Substitutions in an antibody Fv against a DUF2442 domain-containing protein

The target is a bacterial DUF2442 domain-containing protein.

Target sequence (residues unprefixed): MIDVEVTDDELIVGLADGRVISAPLLWFPRLSYGTVAERNNFVIQRTSIHWPDLDEDIGVETLLLGRGLGERPESFQRWLEQRNKIYA

Starting Fv (heavy chain H:, light chain L:, each numbered sequentially): VH: QVQLVQSGAEVKKPGASVKVSCETSGYTFRFYDISWVRQAPGHGLEWMGWIMVLFGVTNYAQKLQGRVTMTTDTSTSTAYMELRSLRSDDTAVYYCARDKNQSKYLAYWGQGTLVTVSS VL: DIQMTQSPSSVSASVGDRVTITCRASQGIDDELAWFQHKPGKAPKLLIYAADKLASGVPSRFSGSGSGTDFTLTISSLQPEDFATYYCQQYNVLLWTFGQGTRLEIK

The predicted pose of the binder on its target:
Amino acid sequence: MIDVEVTDDELIVGLADGRVISAPLLWFPRLSYGTVAERNNFVIQRTSIHWPDLDEDIGVETLLLGRGLGERPESFQRWLEQRNKIYA
Amino acid sequence: QVQLVQSGAEVKKPGASVKVSCETSGYTFRFYDISWVRQAPGHGLEWMGWIMVLFGVTNYAQKLQGRVTMTTDTSTSTAYMELRSLRSDDTAVYYCARDKNQSKYLAYWGQGTLVTVSS
Amino acid sequence: DIQMTQSPSSVSASVGDRVTITCRASQGIDDELAWFQHKPGKAPKLLIYAADKLASGVPSRFSGSGSGTDFTLTISSLQPEDFATYYCQQYNVLLWTFGQGTRLEIK
């Protein structure tokens, strides 16, 4: 992975071999409900992308396999509750 | 075209509950979220909370925690808001609005439901 | 919660006037701000999203500007149908919040 862009609707990833992969942002609720600044604050790792402000990790394999909406509702609910405390 | 049609006006006594429905059409229900907003007479708009339709996850305004429940029925493309332990200051017009889970702005609204709480 | 403070609380103006309403957020919200028009007996109407983008079907006399904490709604030439209450709303971080409103009255 050499390039990452988060739009209002998509996660877009450029690979070193020239391929471009996109996925619907709704597959990643933490990105969907993160701020623009939080979504743009990412670290590209060997096989994944990490968003430290959202505590989100998305692997290249997840994107290549088309695995969407992997986070469980209970996990997302807990994340939202913790987040509400930070912004309270 | 996108349409949100709410249930009719209601008159309630203090301590009762009310459940307002919001029937949607003209779009794929599970792809968007639903916000609920109210306005008491002489007051501004107040965001009450929201439900993520796809997950059933909710987030409510702090002052309403414990008194409000938001649900959906995907088979009828309908959202519901129940407010319990009603008080006179819950008298308001209640709106549902389509919340876009990616863009997060409220472009489409229901017509409003007047709930009157009087003793 | 992010507090949204509007100014002024009310404004009196004549048809044809230029009207400016401001909204201040208690913390940075980037450009994630919307403006609504609300008339008695009707649902709120989205005017502006992303601070400066005109919603579909909204007349071009409406415009928005700002980012961070300070935002402005401008009506360049007031029309009779613009008599309403105007609200800003942040959608940066849940829980969403509205400003207290600005009532626009015709002189």

All structures and effects described here are computed, not measured by experiment.

(1) In H:D33->I/L:L94->P, both original residues meet target Y33, H:D33 of CDR-H1 by a hydrogen bond and L:L94 of CDR-L3 by packing. Applied to the starting design, the pair is predicted to disfavor binding. No reliable pose emerges. Isoleucine cannot form the hydrogen bond and proline restricts the backbone, so either could be responsible. The starting design remains the running best.

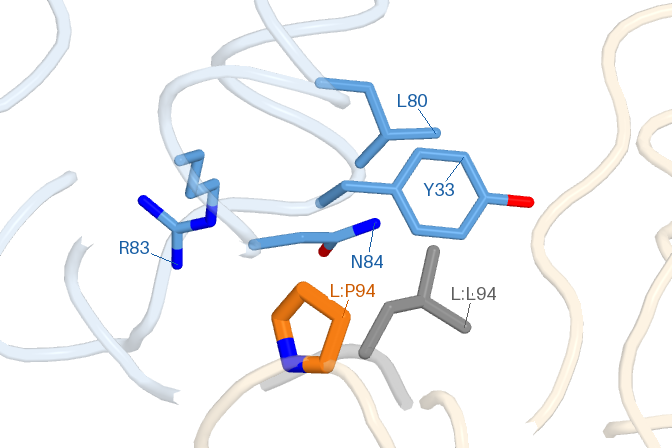
L:L94->P near target Y33, L80, R83 and N84, with the old side chain gray, the new one orange and target residues blue. Throughout, dashed lines are the polar contacts of just the one model drawn; the description keeps to bonds found in a majority of the models.

(2) H:F55->L changes a CDR-H2 residue lying against P29, L69, P73 and F76. Predicted affinity following the substitution is higher, and it is carried forward. Leucine keeps L69, P73 and F76, while H:M52 shifts from Y33 to P29. This hydrophobic patch may accommodate a branched aliphatic side chain more easily than a rigid ring.

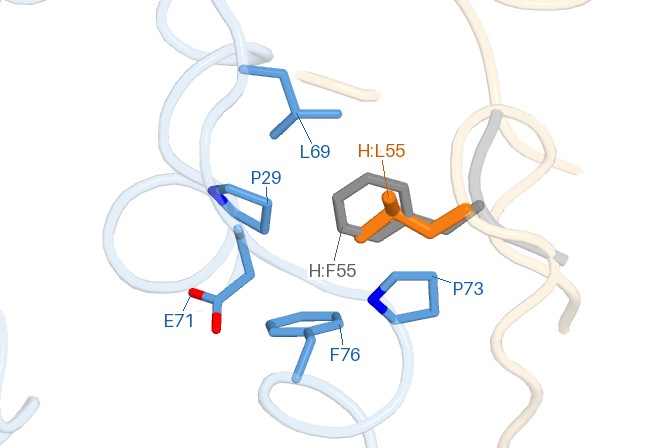
H:F55->L with target P29, L69, E71, P73 and F76.

(3) H:D33->E/L:N92->R lengthens the acid that bonds to Y33 and replaces a CDR-L3 residue resting on T35. In brief, the prediction is much worse, and the pair is dropped. The complex cannot be modelled with confidence. Glutamate may overshoot the hydrogen bond, or arginine may be unwelcome on a surface that already carries R39.

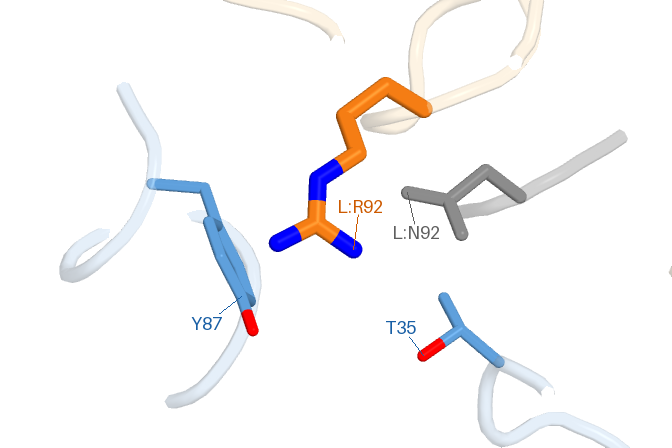
L:N92->R with target T35 and Y87.

(4) H:R30->K/H:S103->G/L:N92->Y alters a CDR-H1 residue with no stable contact, a CDR-H3 residue grazing D8, and the residue on T35. The combination makes predicted binding stronger and becomes the running best. H:K30 stays clear of the target, H:G103 brushes Y33 and L:Y92 retains T35. H:K104 loses Y33 and G34, and L:E32 loses V36. The contacts do not explain the gain, and no single substitution can be credited.

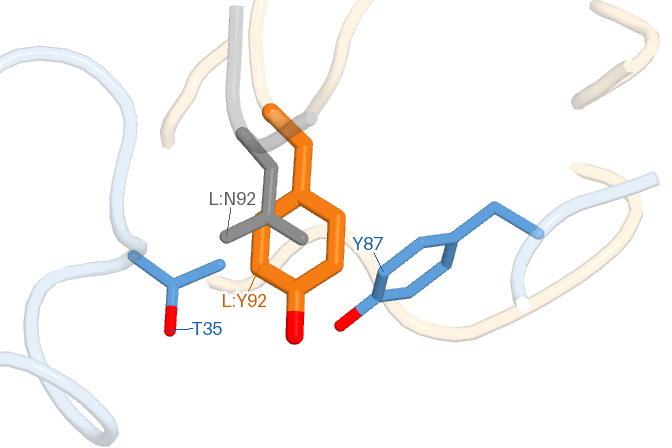
L:N92->Y with target T35 and Y87.

(5) H:W50->F/H:M52->A shrinks two CDR-H2 residues. The tryptophan hydrogen-bonds to Y33 and packs against Y33 and L80, and the methionine touches P29 and F76. This form is predicted to perform far worse than the running best and is discarded. It yields no dependable pose, perhaps because too much hydrophobic bulk is removed around Y33 and F76.

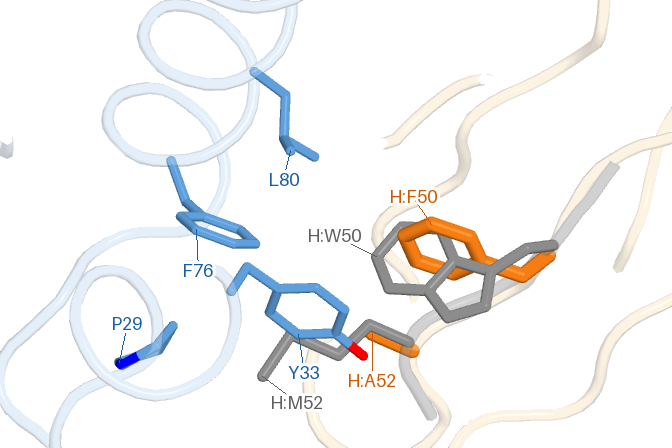
H:W50->F/H:M52->A laid onto the earlier design's pose, with target P29, Y33, F76 and L80.

(6) H:M52->A alone removes the side chain contacting P29 and F76. Applied to the running best, it strongly disfavors binding in the model and is not kept. Again the pose is uncertain. In this sequence context, the methionine appears to fill space that its neighbors cannot.

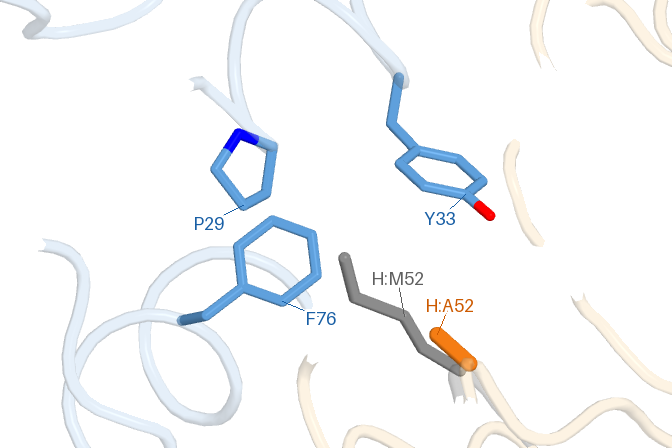
H:M52->A laid onto the earlier design's pose, with target P29, Y33 and F76.

(7) H:W50->F alone replaces the indole that engages Y33 and L80. Computed affinity turns out lower, so tryptophan stays. Phenylalanine still packs against Y33 but forms no hydrogen bond and loses L80, although H:Q102 gains a hydrogen bond to S32. The larger ring is probably needed to span the two target helices carrying Y33 and L80.

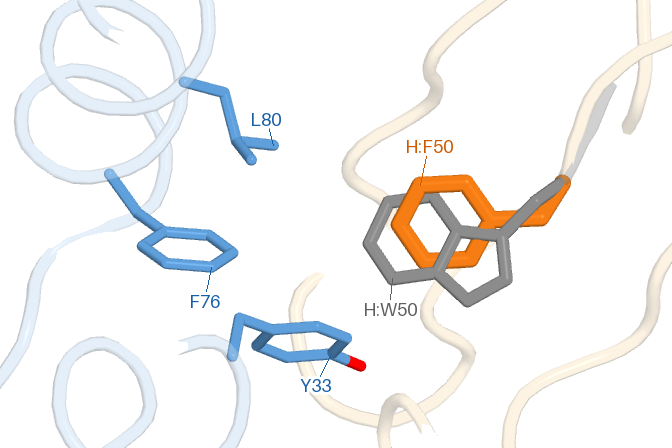
H:W50->F with target Y33, F76 and L80.

(8) H:F31->N/H:D99->A changes a CDR-H1 residue on L26 and a CDR-H3 residue without a persistent contact. The predicted verdict is better, and both are carried forward. H:N31 still touches L26, and H:A99 remains off the target. L:E32 gains a hydrogen bond to the V36 backbone, while H:N59 loses one to N84. Removing a negative charge from a loop near the acidic D8 and D9 may help, but the two effects are not separated.

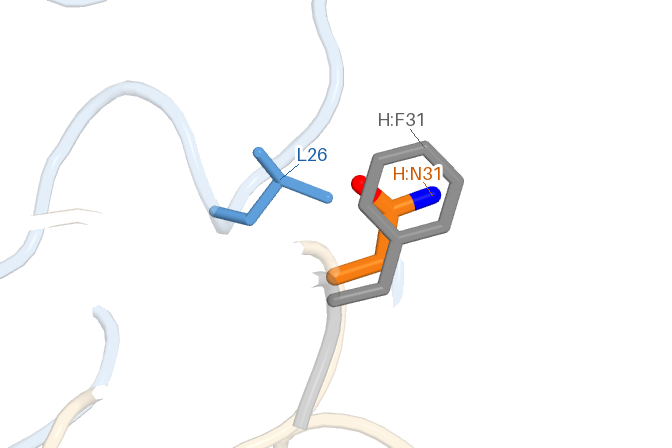
H:F31->N with target L26.

(9) H:D33->V/L:Y92->Q replaces the aspartate bonded to Y33 and the tyrosine on T35. The pair makes modelled binding weaker and is rejected. Valine merely packs against Y33, and glutamine keeps T35. Y33 also loses its hydrogen bond from H:W50 and its contact with L:W96. New contacts from H:N59 to L80 and N84, and from L:L94 to L80, do not compensate. Y33 probably prefers a short polar partner at H:33, although aspartate is never replaced alone.

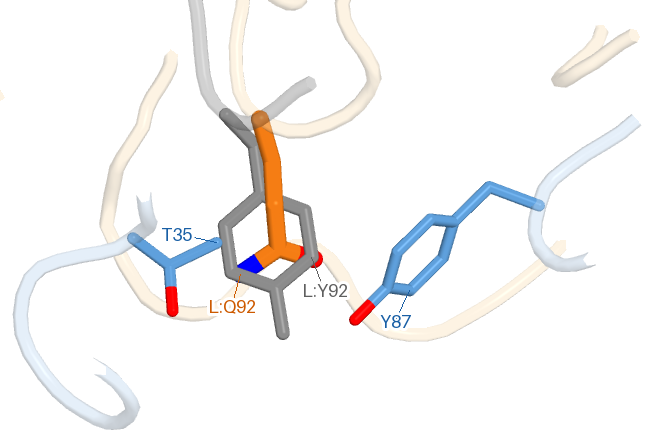
L:Y92->Q with target T35 and Y87.

(10) H:L55->R/H:K104->W changes the leucine now touching L69, E71, P73 and F76, and a CDR-H3 lysine near the like-charged R39. In the running best, that lysine again packs against Y33 and bonds to the G34 backbone. The variant is expected to perform far worse and is dropped. No credible pose is found. Arginine brings charge into a largely nonpolar patch, and tryptophan may be too bulky beside G34.

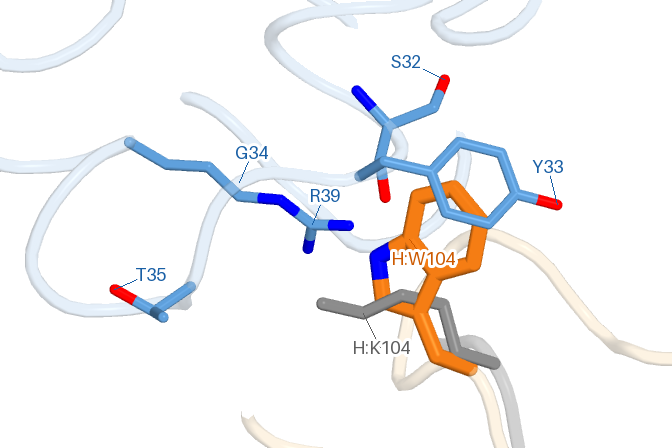
H:K104->W laid onto the earlier design's pose, with target S32, Y33, G34, T35 and R39.

(11) H:L55->D/L:E32->N alters the same leucine and a CDR-L1 glutamate that touches T35 and V36 and bonds to the V36 backbone. Applied to the running best, the pair is predicted to disfavor binding heavily and is not kept. The binding mode is unresolved. Aspartate would be costly to bury and could repel E71, while the shorter asparagine might not reach V36.

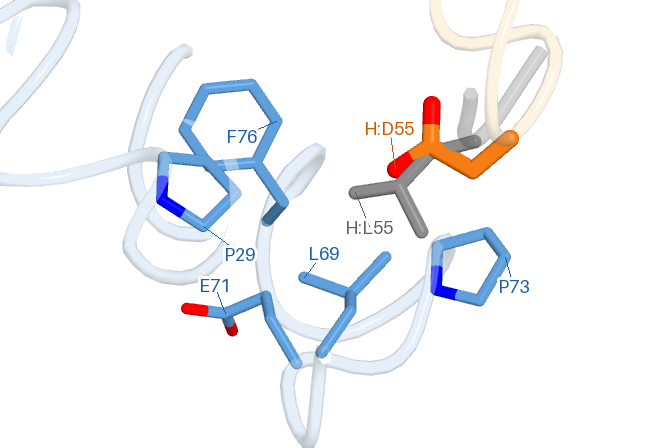
H:L55->D laid onto the earlier design's pose, with target P29, L69, E71, P73 and F76.

(12) H:M52->A/L:W96->Y reduces the methionine on P29 and F76 together with the CDR-L3 tryptophan on Y33. Predicted affinity turns out higher, giving a new running best. H:A52 only skims Y33, and L:Y96 has no lasting target contact. H:L55 moves from E71 and P73 to P29, H:L54 gains L26 and H:N59 gains L80. H:W50 loses its hydrogen bond to Y33, so that bond appears dispensable.

The contrast with variant 6 suggests that the smaller residue at L:96 lets the interface resettle, with H:L55 covering P29 in place of methionine. However, the background now also includes H:N31 and H:A99, and L:W96->Y is not tested alone.

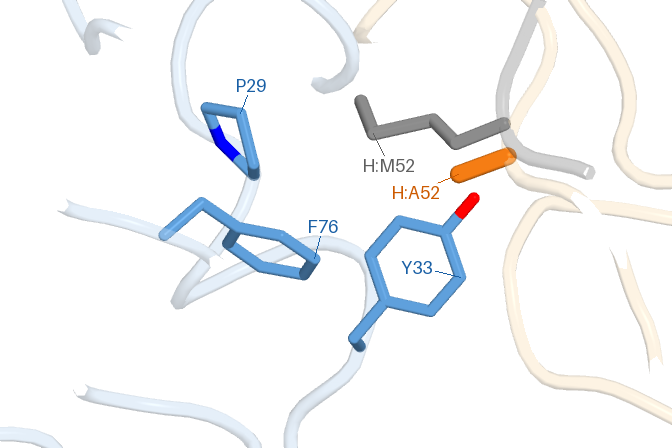
H:M52->A with target P29, Y33 and F76.

(13) H:L55->F/L:L94->S changes the leucine on P29, L69 and F76 and the leucine on Y33 and L80. In a word, the prediction is worse, and both leucines stay. Phenylalanine keeps the same partners, but serine leaves Y33 and only grazes L80 and N84. L:E32 also loses T35. Lost hydrophobic packing at L:94 is a plausible cause, and variant 2 suggests that phenylalanine adds to the cost.

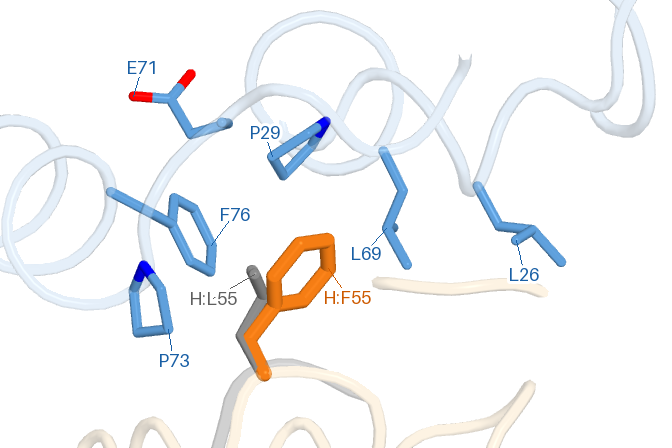
H:L55->F with target L26, P29, L69, E71, P73 and F76.

(14) H:L55->Y/H:G103->S replaces the leucine on P29, L69 and F76 and the glycine brushing Y33. The pair makes predicted binding weaker and is set aside. Tyrosine keeps the packing and bonds to the L26 backbone, while serine bonds to D8. H:Q102 leaves Y33 for D8 and L25, adding a backbone hydrogen bond to D8, and H:N101 loses its bond to D9. The new bonds may not repay the rearrangement of CDR-H3 or the return of a ring at H:55.

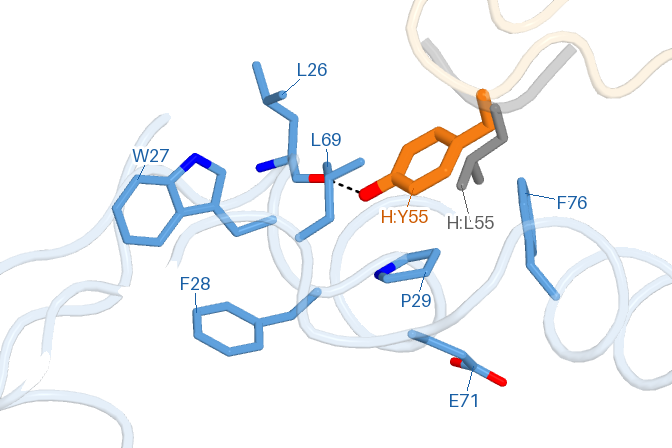
H:L55->Y with target L26, W27, F28, P29, L69, E71 and F76.

(15) H:L54->P/H:K104->A/L:L95->D affects a CDR-H2 leucine on L26 and L69, the lysine bonded to the G34 backbone, and a CDR-L3 leucine on N84. This form is predicted to fall far below the running best and is discarded. It cannot be placed reliably on the target. Proline may distort CDR-H2, and any relief of repulsion from R39 evidently does not offset the combined changes.

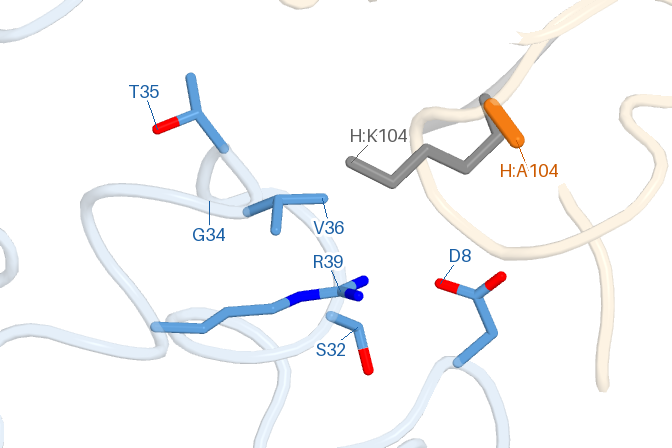
H:K104->A laid onto the earlier design's pose, with target D8, S32, G34, T35, V36 and R39.

(16) H:N101->K/H:Q102->Y changes adjacent CDR-H3 residues. The asparagine touches D8 and bonds to D9, and the glutamine packs against L26, S32 and Y33 and bonds to S32. Applied to the running best, the pair strongly disfavors computed binding and is dropped. Lysine forms a salt bridge with D9 but loses D8, tyrosine keeps the packing without the S32 bond, and L:Y92 gains Y87. An exposed salt bridge may be worth less than the close fit of the two amides.

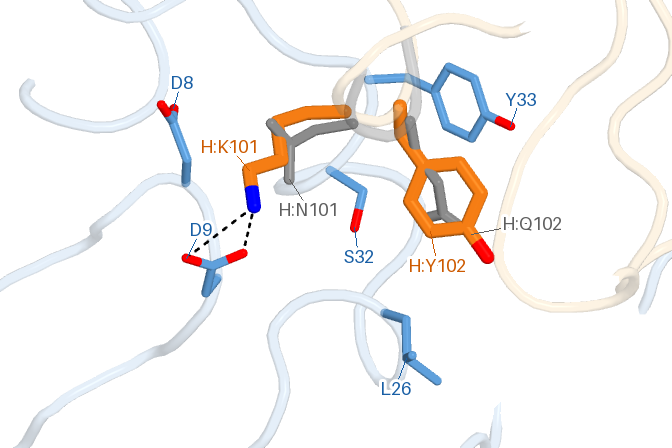
H:N101->K/H:Q102->Y with target D8, D9, L26, S32 and Y33.

(17) H:N31->L/H:L54->S/L:E32->I replaces the asparagine on L26, the leucine on L26 and L69, and the glutamate that touches T35 and bonds to the V36 backbone. Predicted affinity turns out much lower, and none is kept. H:L31 retains L26, H:S54 disengages, and L:I32 keeps T35 without the V36 bond. L:Y92 gains Y87, but the CDR-H3 bonds to D9 and S32 disappear. The loss of both hydrophobic packing and polar contacts probably accounts for the size of the drop.

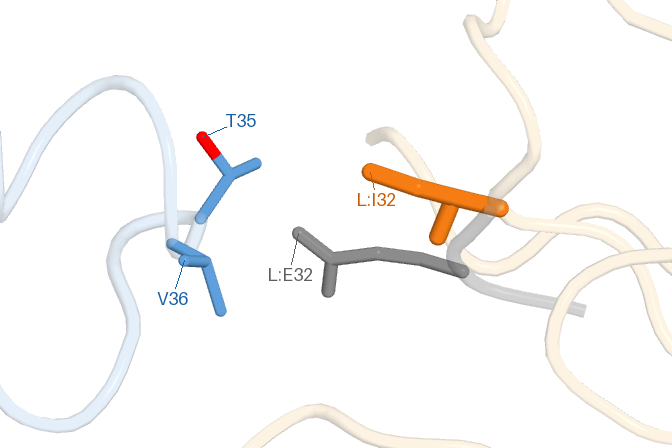
L:E32->I with target T35 and V36.

Variant 12 is the best design overall, with a confidently modelled interface and far better predicted binding than the start. It carries H:R30->K/H:F31->N/H:M52->A/H:F55->L/H:D99->A/H:S103->G/L:N92->Y/L:W96->Y.

Final sequence: VH: QVQLVQSGAEVKKPGASVKVSCETSGYTFKNYDISWVRQAPGHGLEWMGWIAVLLGVTNYAQKLQGRVTMTTDTSTSTAYMELRSLRSDDTAVYYCARAKNQGKYLAYWGQGTLVTVSS VL: DIQMTQSPSSVSASVGDRVTITCRASQGIDDELAWFQHKPGKAPKLLIYAADKLASGVPSRFSGSGSGTDFTLTISSLQPEDFATYYCQQYYVLLYTFGQGTRLEIK

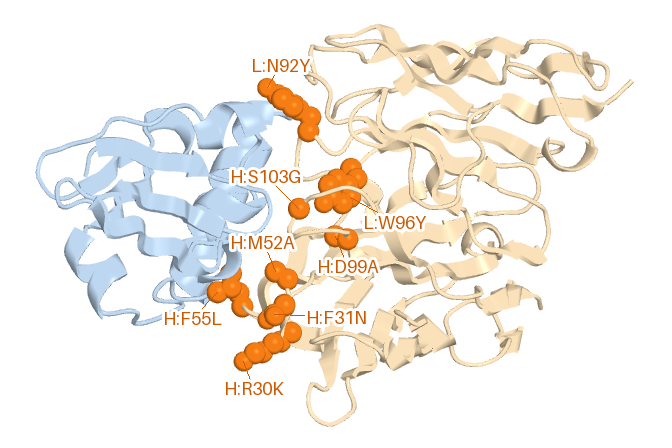
The final complex, with the target pale blue, the binder pale orange and side chains that differ from the start as orange spheres.

The predictions favor an interface centered on target Y33, with a short hydrogen-bonding aspartate at H:33, and with tryptophan at H:50 and leucine at L:94 each bridging to L80. The nonpolar surface of L26, P29, L69 and F76 is best served by leucines at H:54 and H:55, with H:V57 covering P73, F76 and Q77. Around this core, the favored contacts are polar: amides at H:101 and H:102 for D9 and S32, lysine at H:104 for the G34 backbone, and glutamate at L:32 for the V36 backbone.

Only the preferences at H:50 and H:55, and the cost of H:M52->A alone, rest on single substitutions. The rest are inferred from combinations or modelled contacts. The predictions argue against charged or aromatic residues at H:55, proline at H:54 or L:94, small polar replacements for those leucines, and alanine at H:52 without the accompanying changes, notably tyrosine at L:96. An added hydrogen bond or salt bridge is not favored when it comes at the expense of the existing fit.